# Editing a nanobody against S-adenosylmethionine decarboxylase

A methionine sits on a helix of the S-adenosylmethionine decarboxylase proenzyme from Pseudomonadota, a greasy side chain among acidic neighbours. Here a nanobody is modelled against that site while a script edits its sequence. All structures, and the effects of every edit, are inferred by computation rather than measured.

Target: MTIPAIKNADTGTLAGSGMHILVDHYGSLYLTDVMHIEEALTRAAREAGATILSGKFHKFGGHGGVTGVLLLAESHISIHTWPENDYAAIDIFMCGTTQPDKAVAYLEKHLRPARVEITRVNRGLPEPVVPTV

Starting nanobody: EVQLQASGGGFVQPGGSLRLSCAASGSTSDIHYIGWFRQAPGKEREFVSAISLSGVGNSYYADSVKGRFTISRDNSKNTVYLQMNSLRAEDTATYYCAPRLYGLYGGEYDYWGQGTQVTVSS

Predicted complex (target, then binder):
């Protein structure tokens, strides 16, 4: 069966896509400060153009690690810190017309990691059309 | 410059309730949280509760007051409240409210208004 392919190059639009960014922070300054972390994630979401619906943040006993999430109309931002390892795992997932790289930049500036590693994945893309030869 | 005024303290029997108010005036644009602290004679000031002034609105409590105290805010009056229920003798202290500003090592509470005395005794 042969299906002709049509490319949407003129529109430049990818239907249904969301950017999922996994961010690893090493050597950050605020890993036990639940109020600073909440403020930083809140402002990062706004920098990206997201709409905040709600959020929850919790500081553990012991080493004082923090876990938290913001629920967004565009999906979420989450964080989990391990102060004992000088490490934070950050999850930024946003769709629509948001600019998630602005959230990445904001968090780097305001959580002040010594080193950052970033992985980006597009999610929710439709299957590619069959090419015409 | 921000000014915070704590009020609503008083004398109450154990098991009773009080509601404290923290009214903010002046510039509040740099305040991320308003917190309640308390200090008994001869003891260091300790954290009681804080509420975010951001749209998320999360609240935080010291373990010693969790489940008994509730912090809230009235945005129309720029006022934060601390509802204190099931009061105990160890809650006797001068209560202060203070703003939290952004800082390098966990934020700073830079301005201390006058406190309000809470005395819990039979």
């Amino acid at each position: 069966m042969t299906i002709p392919a049509i490319k949407n190059a003129d529109t430049g639009t990818l239907a249904g896509s969301g950017m999922h960014i996994l961010v690893d922070h090493y050597g950050s300054l605020y890993l036990t400060d639940v109020m600073h972390i909440e403020e930083a994630l809140t402002r990062a979401a706004r920098e990206a153009g997201a709409t905040i619906l709600s959020g929850k943040f919790h500081k553990f006993g012991g080493h004082g690690g923090v876990t938290g999430v913001l629920l967004l109309a565009e999906s979420h931002i989450s964080i989990h810190t391990w102060p004992e390892n000088d490490y934070a795992a950050i999850d930024i997932f946003m769709c629509g017309t948001t600019q998630p790289d602005k959230a990445v930049a904001y968090l780097e500036k305001h959580l002040r990691p010594a080193r950052v590693e970033i992985t980006r994945v597009n999610r929710g893309l439709p299957e590619p059309v069959v090419p015409t030869v | 410059e921000v000014q915070l005024q704590a009020s609503g303290g008083g004398f109450v029997q154990p098991g009773g309730s009080l509601r404290l108010s923290c009214a903010a005036s002046g510039s509040t644009s740099d305040i991320h949280y308003i917190g309640w602290f308390r200090q008994a004679p001869g003891k260091e000031r300790e954290f009681v509760s804080a509420i975010s002034l951001s749209g998320v609105g999360n609240s935080y409590y010291a373990d010693s007051v969790k489940g008994r105290f509730t912090i809230s805010r009235d945005n129309s009056k720029n006022t934060v409240y601390l509802q204190m229920n099931s009061l105990r003798a160890e809650d006797t202290a001068t209560y202060y409210c203070a703003p939290r500003l952004y800082g390098l090592y966990g934020g700073e509470y830079d301005y201390w208004g006058q406190g309000t005395q809470v005395t819990v005794s039979s």

Numbering runs sequentially along each chain, without an antibody scheme. Initially, binder Tyr33, Tyr60 and Arg100 surround that methionine, Met35, while binder Tyr33, Asn58 and Tyr60 hydrogen-bond to target Glu38. Each step edits the best design so far, called the parent sequence.

Step 1. Binder Val56 in CDR2 rests against target Gly55, the binder's own Gly55 has no steady contact, and Gly103 in CDR3 grazes target His36. What happens to affinity with p.Gly55Val + p.Val56Leu + p.Gly103Ala? Prediction: Affinity rises, and all three edits carry forward. Leu56 reaches target Glu38, Ser54 and Leu70, and the Ala103 backbone hydrogen-bonds to target Glu39. The longer leucine plausibly fills space between helix and strands, but no edit can be credited alone.

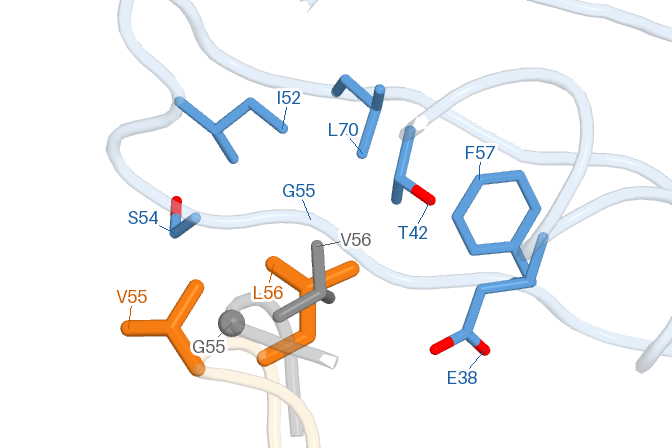
Edits p.Val56Leu + p.Gly55Val near target Glu38, Ile52, Ser54 and Leu70, with old side chains gray, new ones orange and target residues blue. In every panel, a dashed line is a polar contact in that particular model; the text counts only contacts that most of the models share.

Step 2. Binder Tyr102 in CDR3 lies against target Glu39 and Arg43. What's p.Tyr102Phe likely to do to binding? Prediction: Likely enhance it, so the edit stays. Phe102 keeps both contacts and adds target His36, Ala40, Tyr106 and His110. Binder Tyr105 also engages target Tyr30 and Arg112, though Ala103 loses its hydrogen bond. Without a hydroxyl that is costly to bury, the ring probably settles deeper between the helices.

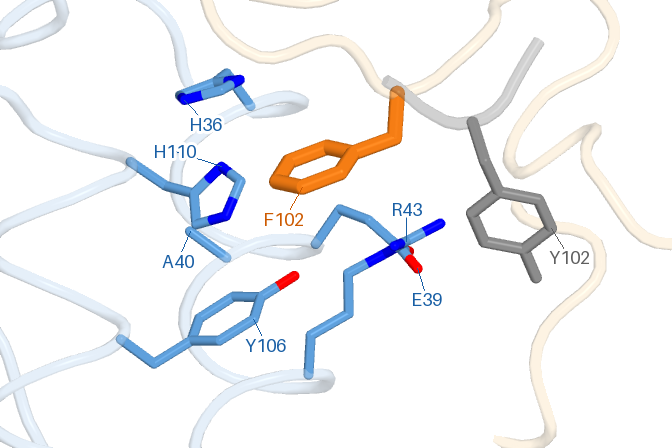
Edit p.Tyr102Phe among target His36, Glu39, Ala40, Arg43, Tyr106 and His110.

Step 3. Binder Tyr33 in CDR1 leans on target Met35 and hydrogen-bonds to its backbone and to Glu38. Leu56 contacts target Glu38 and the strands, and Leu104 meets target Lys109 and His110. How does p.Tyr33Leu + p.Leu56Gly + p.Leu104Val affect complex formation? Prediction: It is strongly disfavoured. The pose shifts, Leu33 retains only the packing, Gly56 has no steady partner, and binder Arg100 loses its salt bridge to target Asp33. These losses apparently outweigh new contacts, including a Val104 backbone bond to target Arg43.

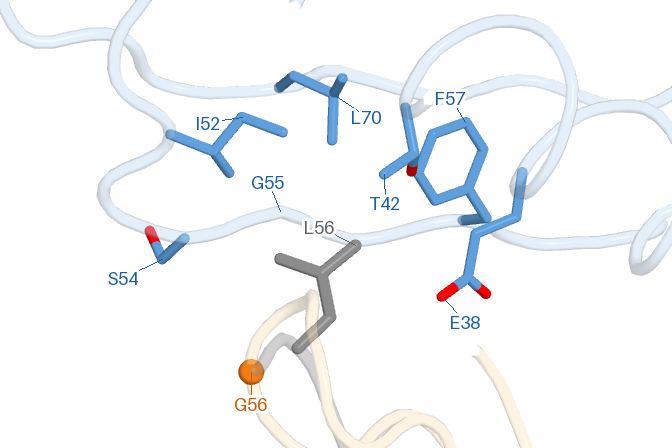
Edit p.Leu56Gly beside target Glu38, Ser54, Gly55 and Leu70.

Step 4. Binder His32 in CDR1 sits against target Glu39. If built, would the p.His32Phe variant beat the parent sequence at binding? Prediction: Most likely, yes, and it becomes the new parent. Phe32 spans target Glu38, Glu39 and Thr42. The larger, nonpolar ring probably covers the carbon portions of these side chains better: even acidic residues offer packing surface.

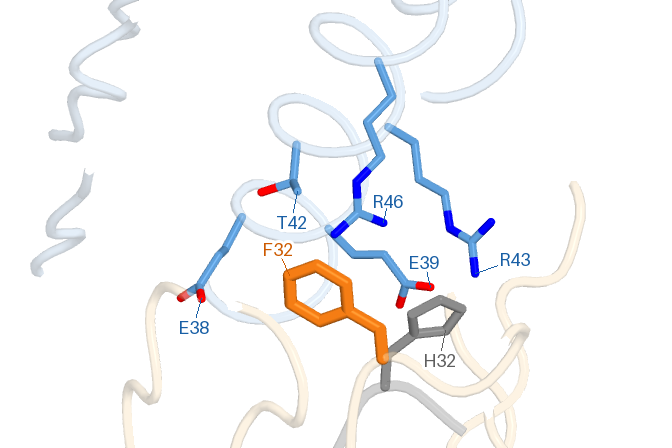
Edit p.His32Phe near target Glu38, Glu39 and Thr42.

Step 5. Binder Leu101 in CDR3 makes no lasting contact with the target. Would swapping in p.Leu101Lys improve our hit? Prediction: No, it's a lateral change, and the parent stays. Lysine finds no partner either, which likely explains the indifference.

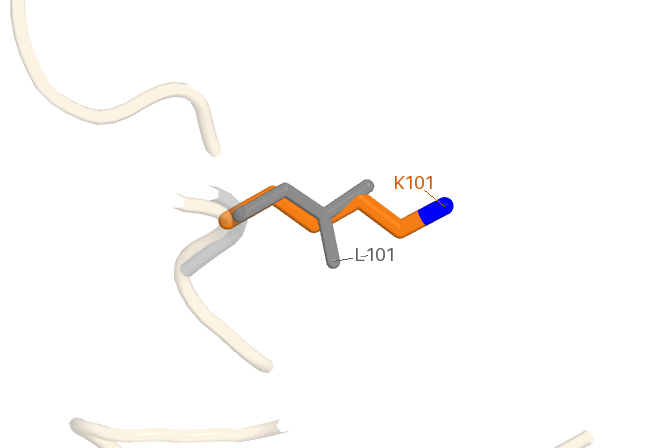
Edit p.Leu101Lys, with no target residue close enough to draw.

Step 6. Binder Ser54 in CDR2 only brushes target Arg46. What happens to affinity when p.Ser54Gln is introduced? Prediction: Affinity falls, so serine remains. Gln54 gains a hydrogen bond to that arginine, and the contacts don't explain the decline.

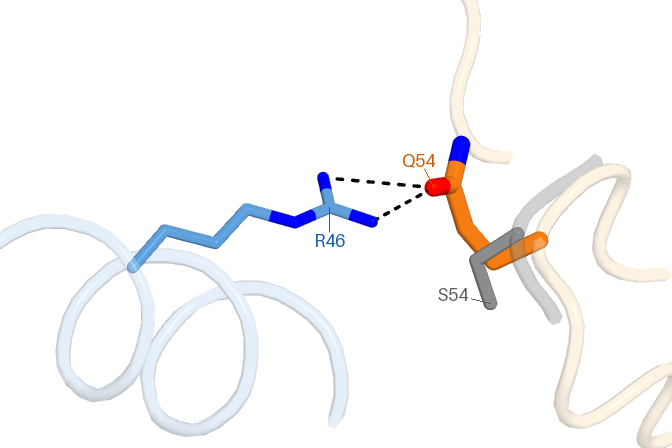
Edit p.Ser54Gln beside target Arg46.

Step 7. Binder Tyr33 engages both target Met35 and Glu38. What's p.Tyr33Lys likely to do to binding? Prediction: Likely diminish it greatly. The nanobody can no longer be placed reliably, so its contacts are unknown. Lysine might seem suited to an acidic patch, but presumably cannot replace the ring's shape and hydrogen-bond geometry.

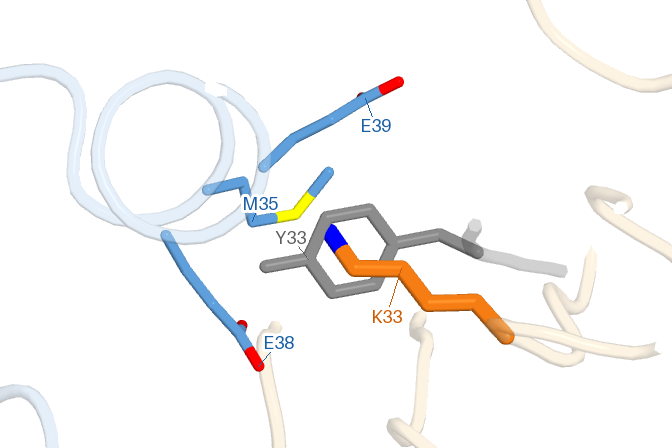
Edit p.Tyr33Lys with target Met35, Glu38 and Glu39.

Step 8. Binder Gly107 in CDR3 skims target His36. How does p.Gly107Ser affect complex formation? Prediction: It is essentially unaffected, and the edit is dropped. Ser107 hydrogen-bonds to that histidine, perhaps merely replacing a bond to water.

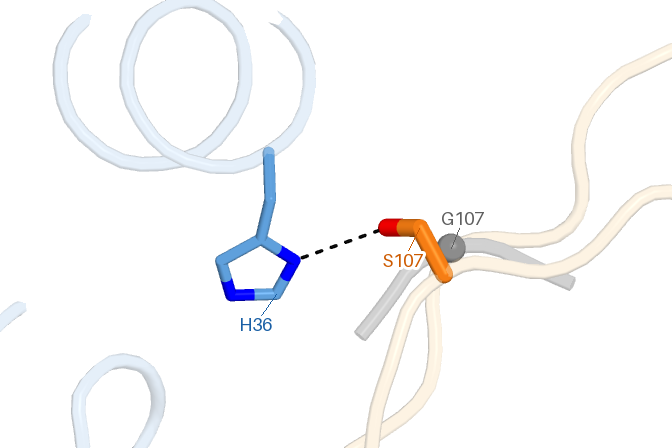
Edit p.Gly107Ser next to target His36.

Step 9. Three CDR3 residues make only glancing contacts: Leu104 with target Tyr30, Lys109, His110 and Arg112, Gly107 with target His36, and Tyr109 with target Met35. Would p.Leu104Pro + p.Gly107Ser + p.Tyr109Trp bind better than the parent sequence? Prediction: Probably not; they'd be even, so the parent stands. Pro104 rests on target Lys109 and His110, Ser107 bonds to target His36, and Trp109 meets target Met35, which loses its contact with binder Ala50. Closer contact at these positions seems to bring little net gain.

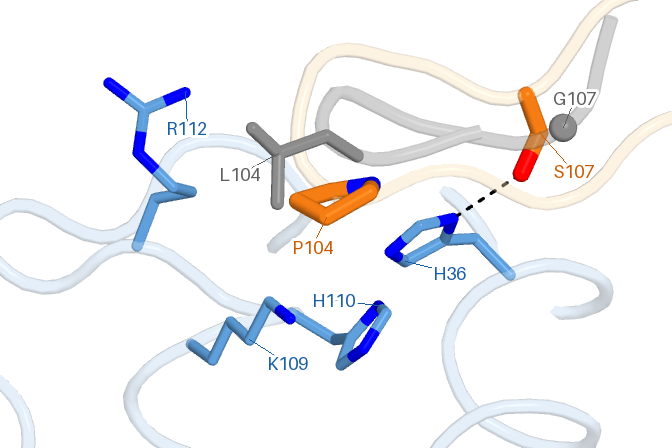
Edits p.Leu104Pro + p.Gly107Ser near target His36, Lys109, His110 and Arg112.

Step 10. Binder Tyr105 and Gly106 make backbone hydrogen bonds to target Tyr30, Tyr105 also bonds to target Arg112, and binder Ser52 grazes target Glu38. Would p.Ser52Thr + p.Tyr105Leu + p.Gly106Ala improve our hit? Prediction: No, a major setback. Leu105 and Ala106 lose steady contact, and binder Tyr33 loses its bond to the target Met35 backbone. Thr52 behaves much like serine, so the CDR3 edits are the likelier cause, though neither is isolated.

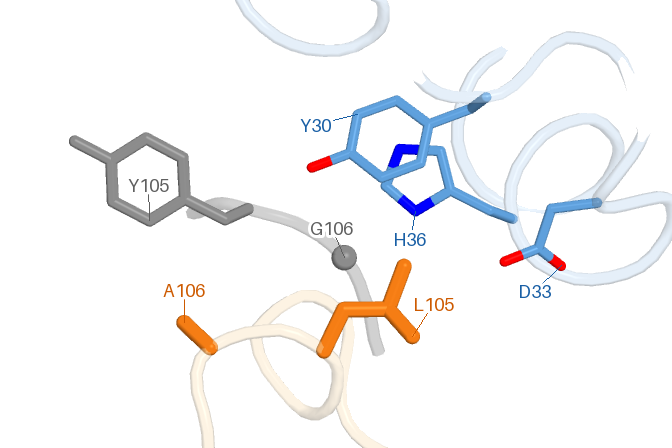
Edits p.Tyr105Leu + p.Gly106Ala near target Tyr30, Asp33 and His36, with the old binder laid onto the new pose.

Step 11. Binder Tyr33 holds target Met35 and Glu38, Leu104 lies loosely near target Lys109, and Tyr105 bonds to target Tyr30 and Arg112. What happens to affinity with p.Tyr33Thr + p.Leu104Ile + p.Tyr105Phe? Prediction: Affinity falls sharply. Thr33 hardly reaches the methionine, Ile104 presses on the lysine, and Phe105 keeps its backbone bond but only lies against the arginine. The lost tyrosine hydrogen bonds probably matter, although the effects cannot be separated.

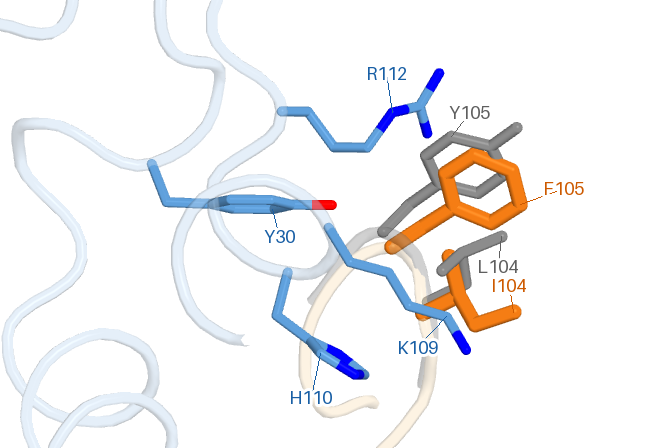
Edits p.Tyr105Phe + p.Leu104Ile with target Tyr30, Lys109, His110 and Arg112.

Step 12. Binder Ala50 touches target Met35, Val55 now touches target Ile52, and Phe102 nestles between the helices. What's p.Ala50Val + p.Val55Trp + p.Phe102Arg likely to do to binding? Prediction: Likely diminish it severely. No dependable pose emerges. Burying a charge in the phenylalanine's place is a plausible cause, but so is the added bulk at the other two positions.

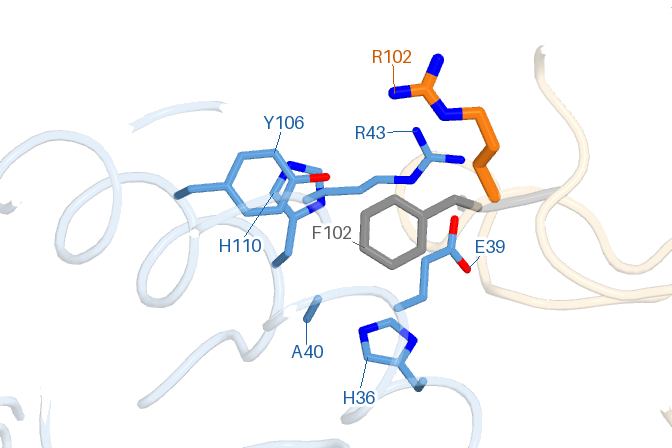
Edit p.Phe102Arg among target His36, Glu39, Ala40, Arg43, Tyr106 and His110.

Step 13. Binder Arg100 in CDR3 forms a salt bridge with target Asp33 and lies along Met35. How does p.Arg100Asn affect complex formation? Prediction: It is disfavoured. Asn100 only brushes target Met35 and Glu39, presumably lacking both the charge and the reach.

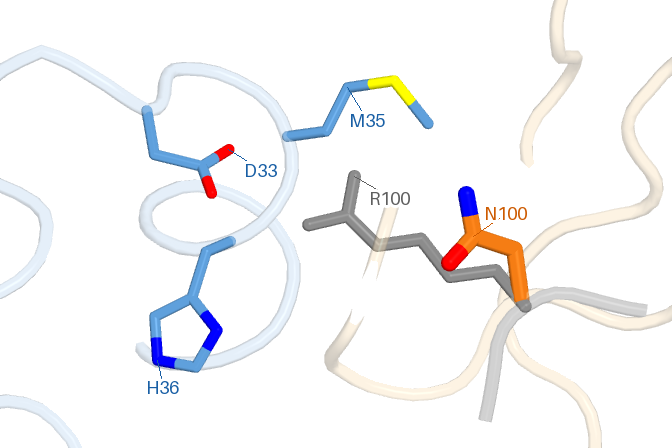
Edit p.Arg100Asn near target Asp33, Met35 and His36.

Step 14. Binder Tyr33 combines packing on target Met35 with hydrogen bonds to its backbone and to Glu38. Would p.Tyr33Ile beat the parent sequence at binding? Prediction: Probably not; it would fall short. Ile33 keeps the packing but loses the bonds, although binder Ser52 picks one up with target Glu38. Hydrophobic contact alone appears insufficient here.

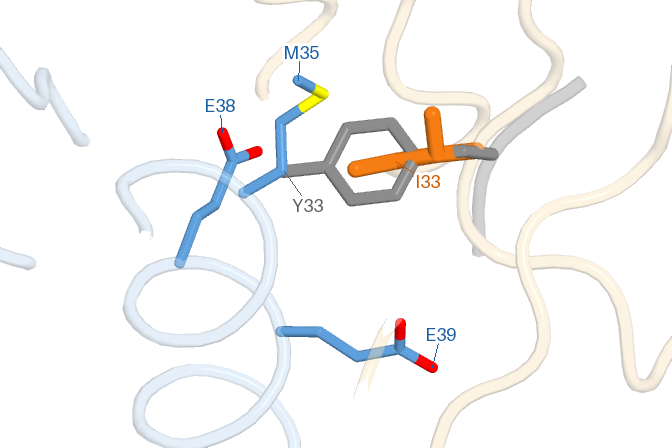
Edit p.Tyr33Ile beside target Met35, Glu38 and Glu39.

Step 15. Binder Tyr109 just reaches target Met35. Would swapping in p.Tyr109Trp improve our hit? Prediction: No, a lateral change. Trp109 settles against the methionine as binder Ala50 loses contact with it, suggesting an even trade.

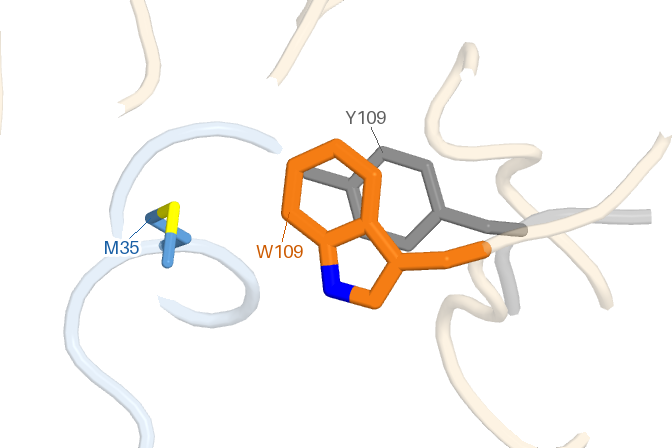
Edit p.Tyr109Trp next to target Met35.

The best design comes from step 4 and carries p.His32Phe + p.Gly55Val + p.Val56Leu + p.Tyr102Phe + p.Gly103Ala. Its interface is modelled confidently, and it is predicted to bind far better than the starting nanobody.

Final nanobody: EVQLQASGGGFVQPGGSLRLSCAASGSTSDIFYIGWFRQAPGKEREFVSAISLSVLGNSYYADSVKGRFTISRDNSKNTVYLQMNSLRAEDTATYYCAPRLFALYGGEYDYWGQGTQVTVSS

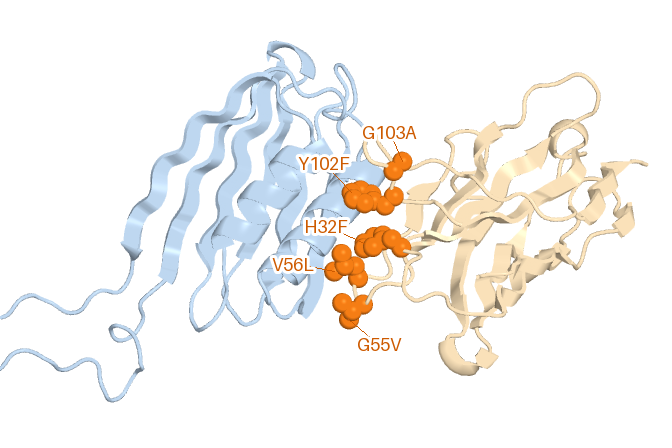
The whole final complex, with the target pale blue, the binder pale orange and side chains that differ from the start as orange spheres.

So what does this target want? The predictions favour surrounding target Met35 with packing while supplying polar partners to its acidic neighbours. Binder Tyr33 does both, alongside Tyr60 and with Asn58 also bonding to target Glu38, while the long, positive Arg100 reaches target Asp33. They also favour nonpolar rings at binder positions 32 and 102, each supported by a single edit. Leu56 against the strands and Tyr105 and Gly106 beside target Tyr30 look useful too, though that evidence comes from combined edits.

The predictions argue against replacing binder Tyr33 or Arg100, against glutamine at 54 and, less certainly, against charge at 102. The edits tried at binder positions 101, 107 and 109 change little, and an extra hydrogen bond is not enough by itself to improve predicted binding.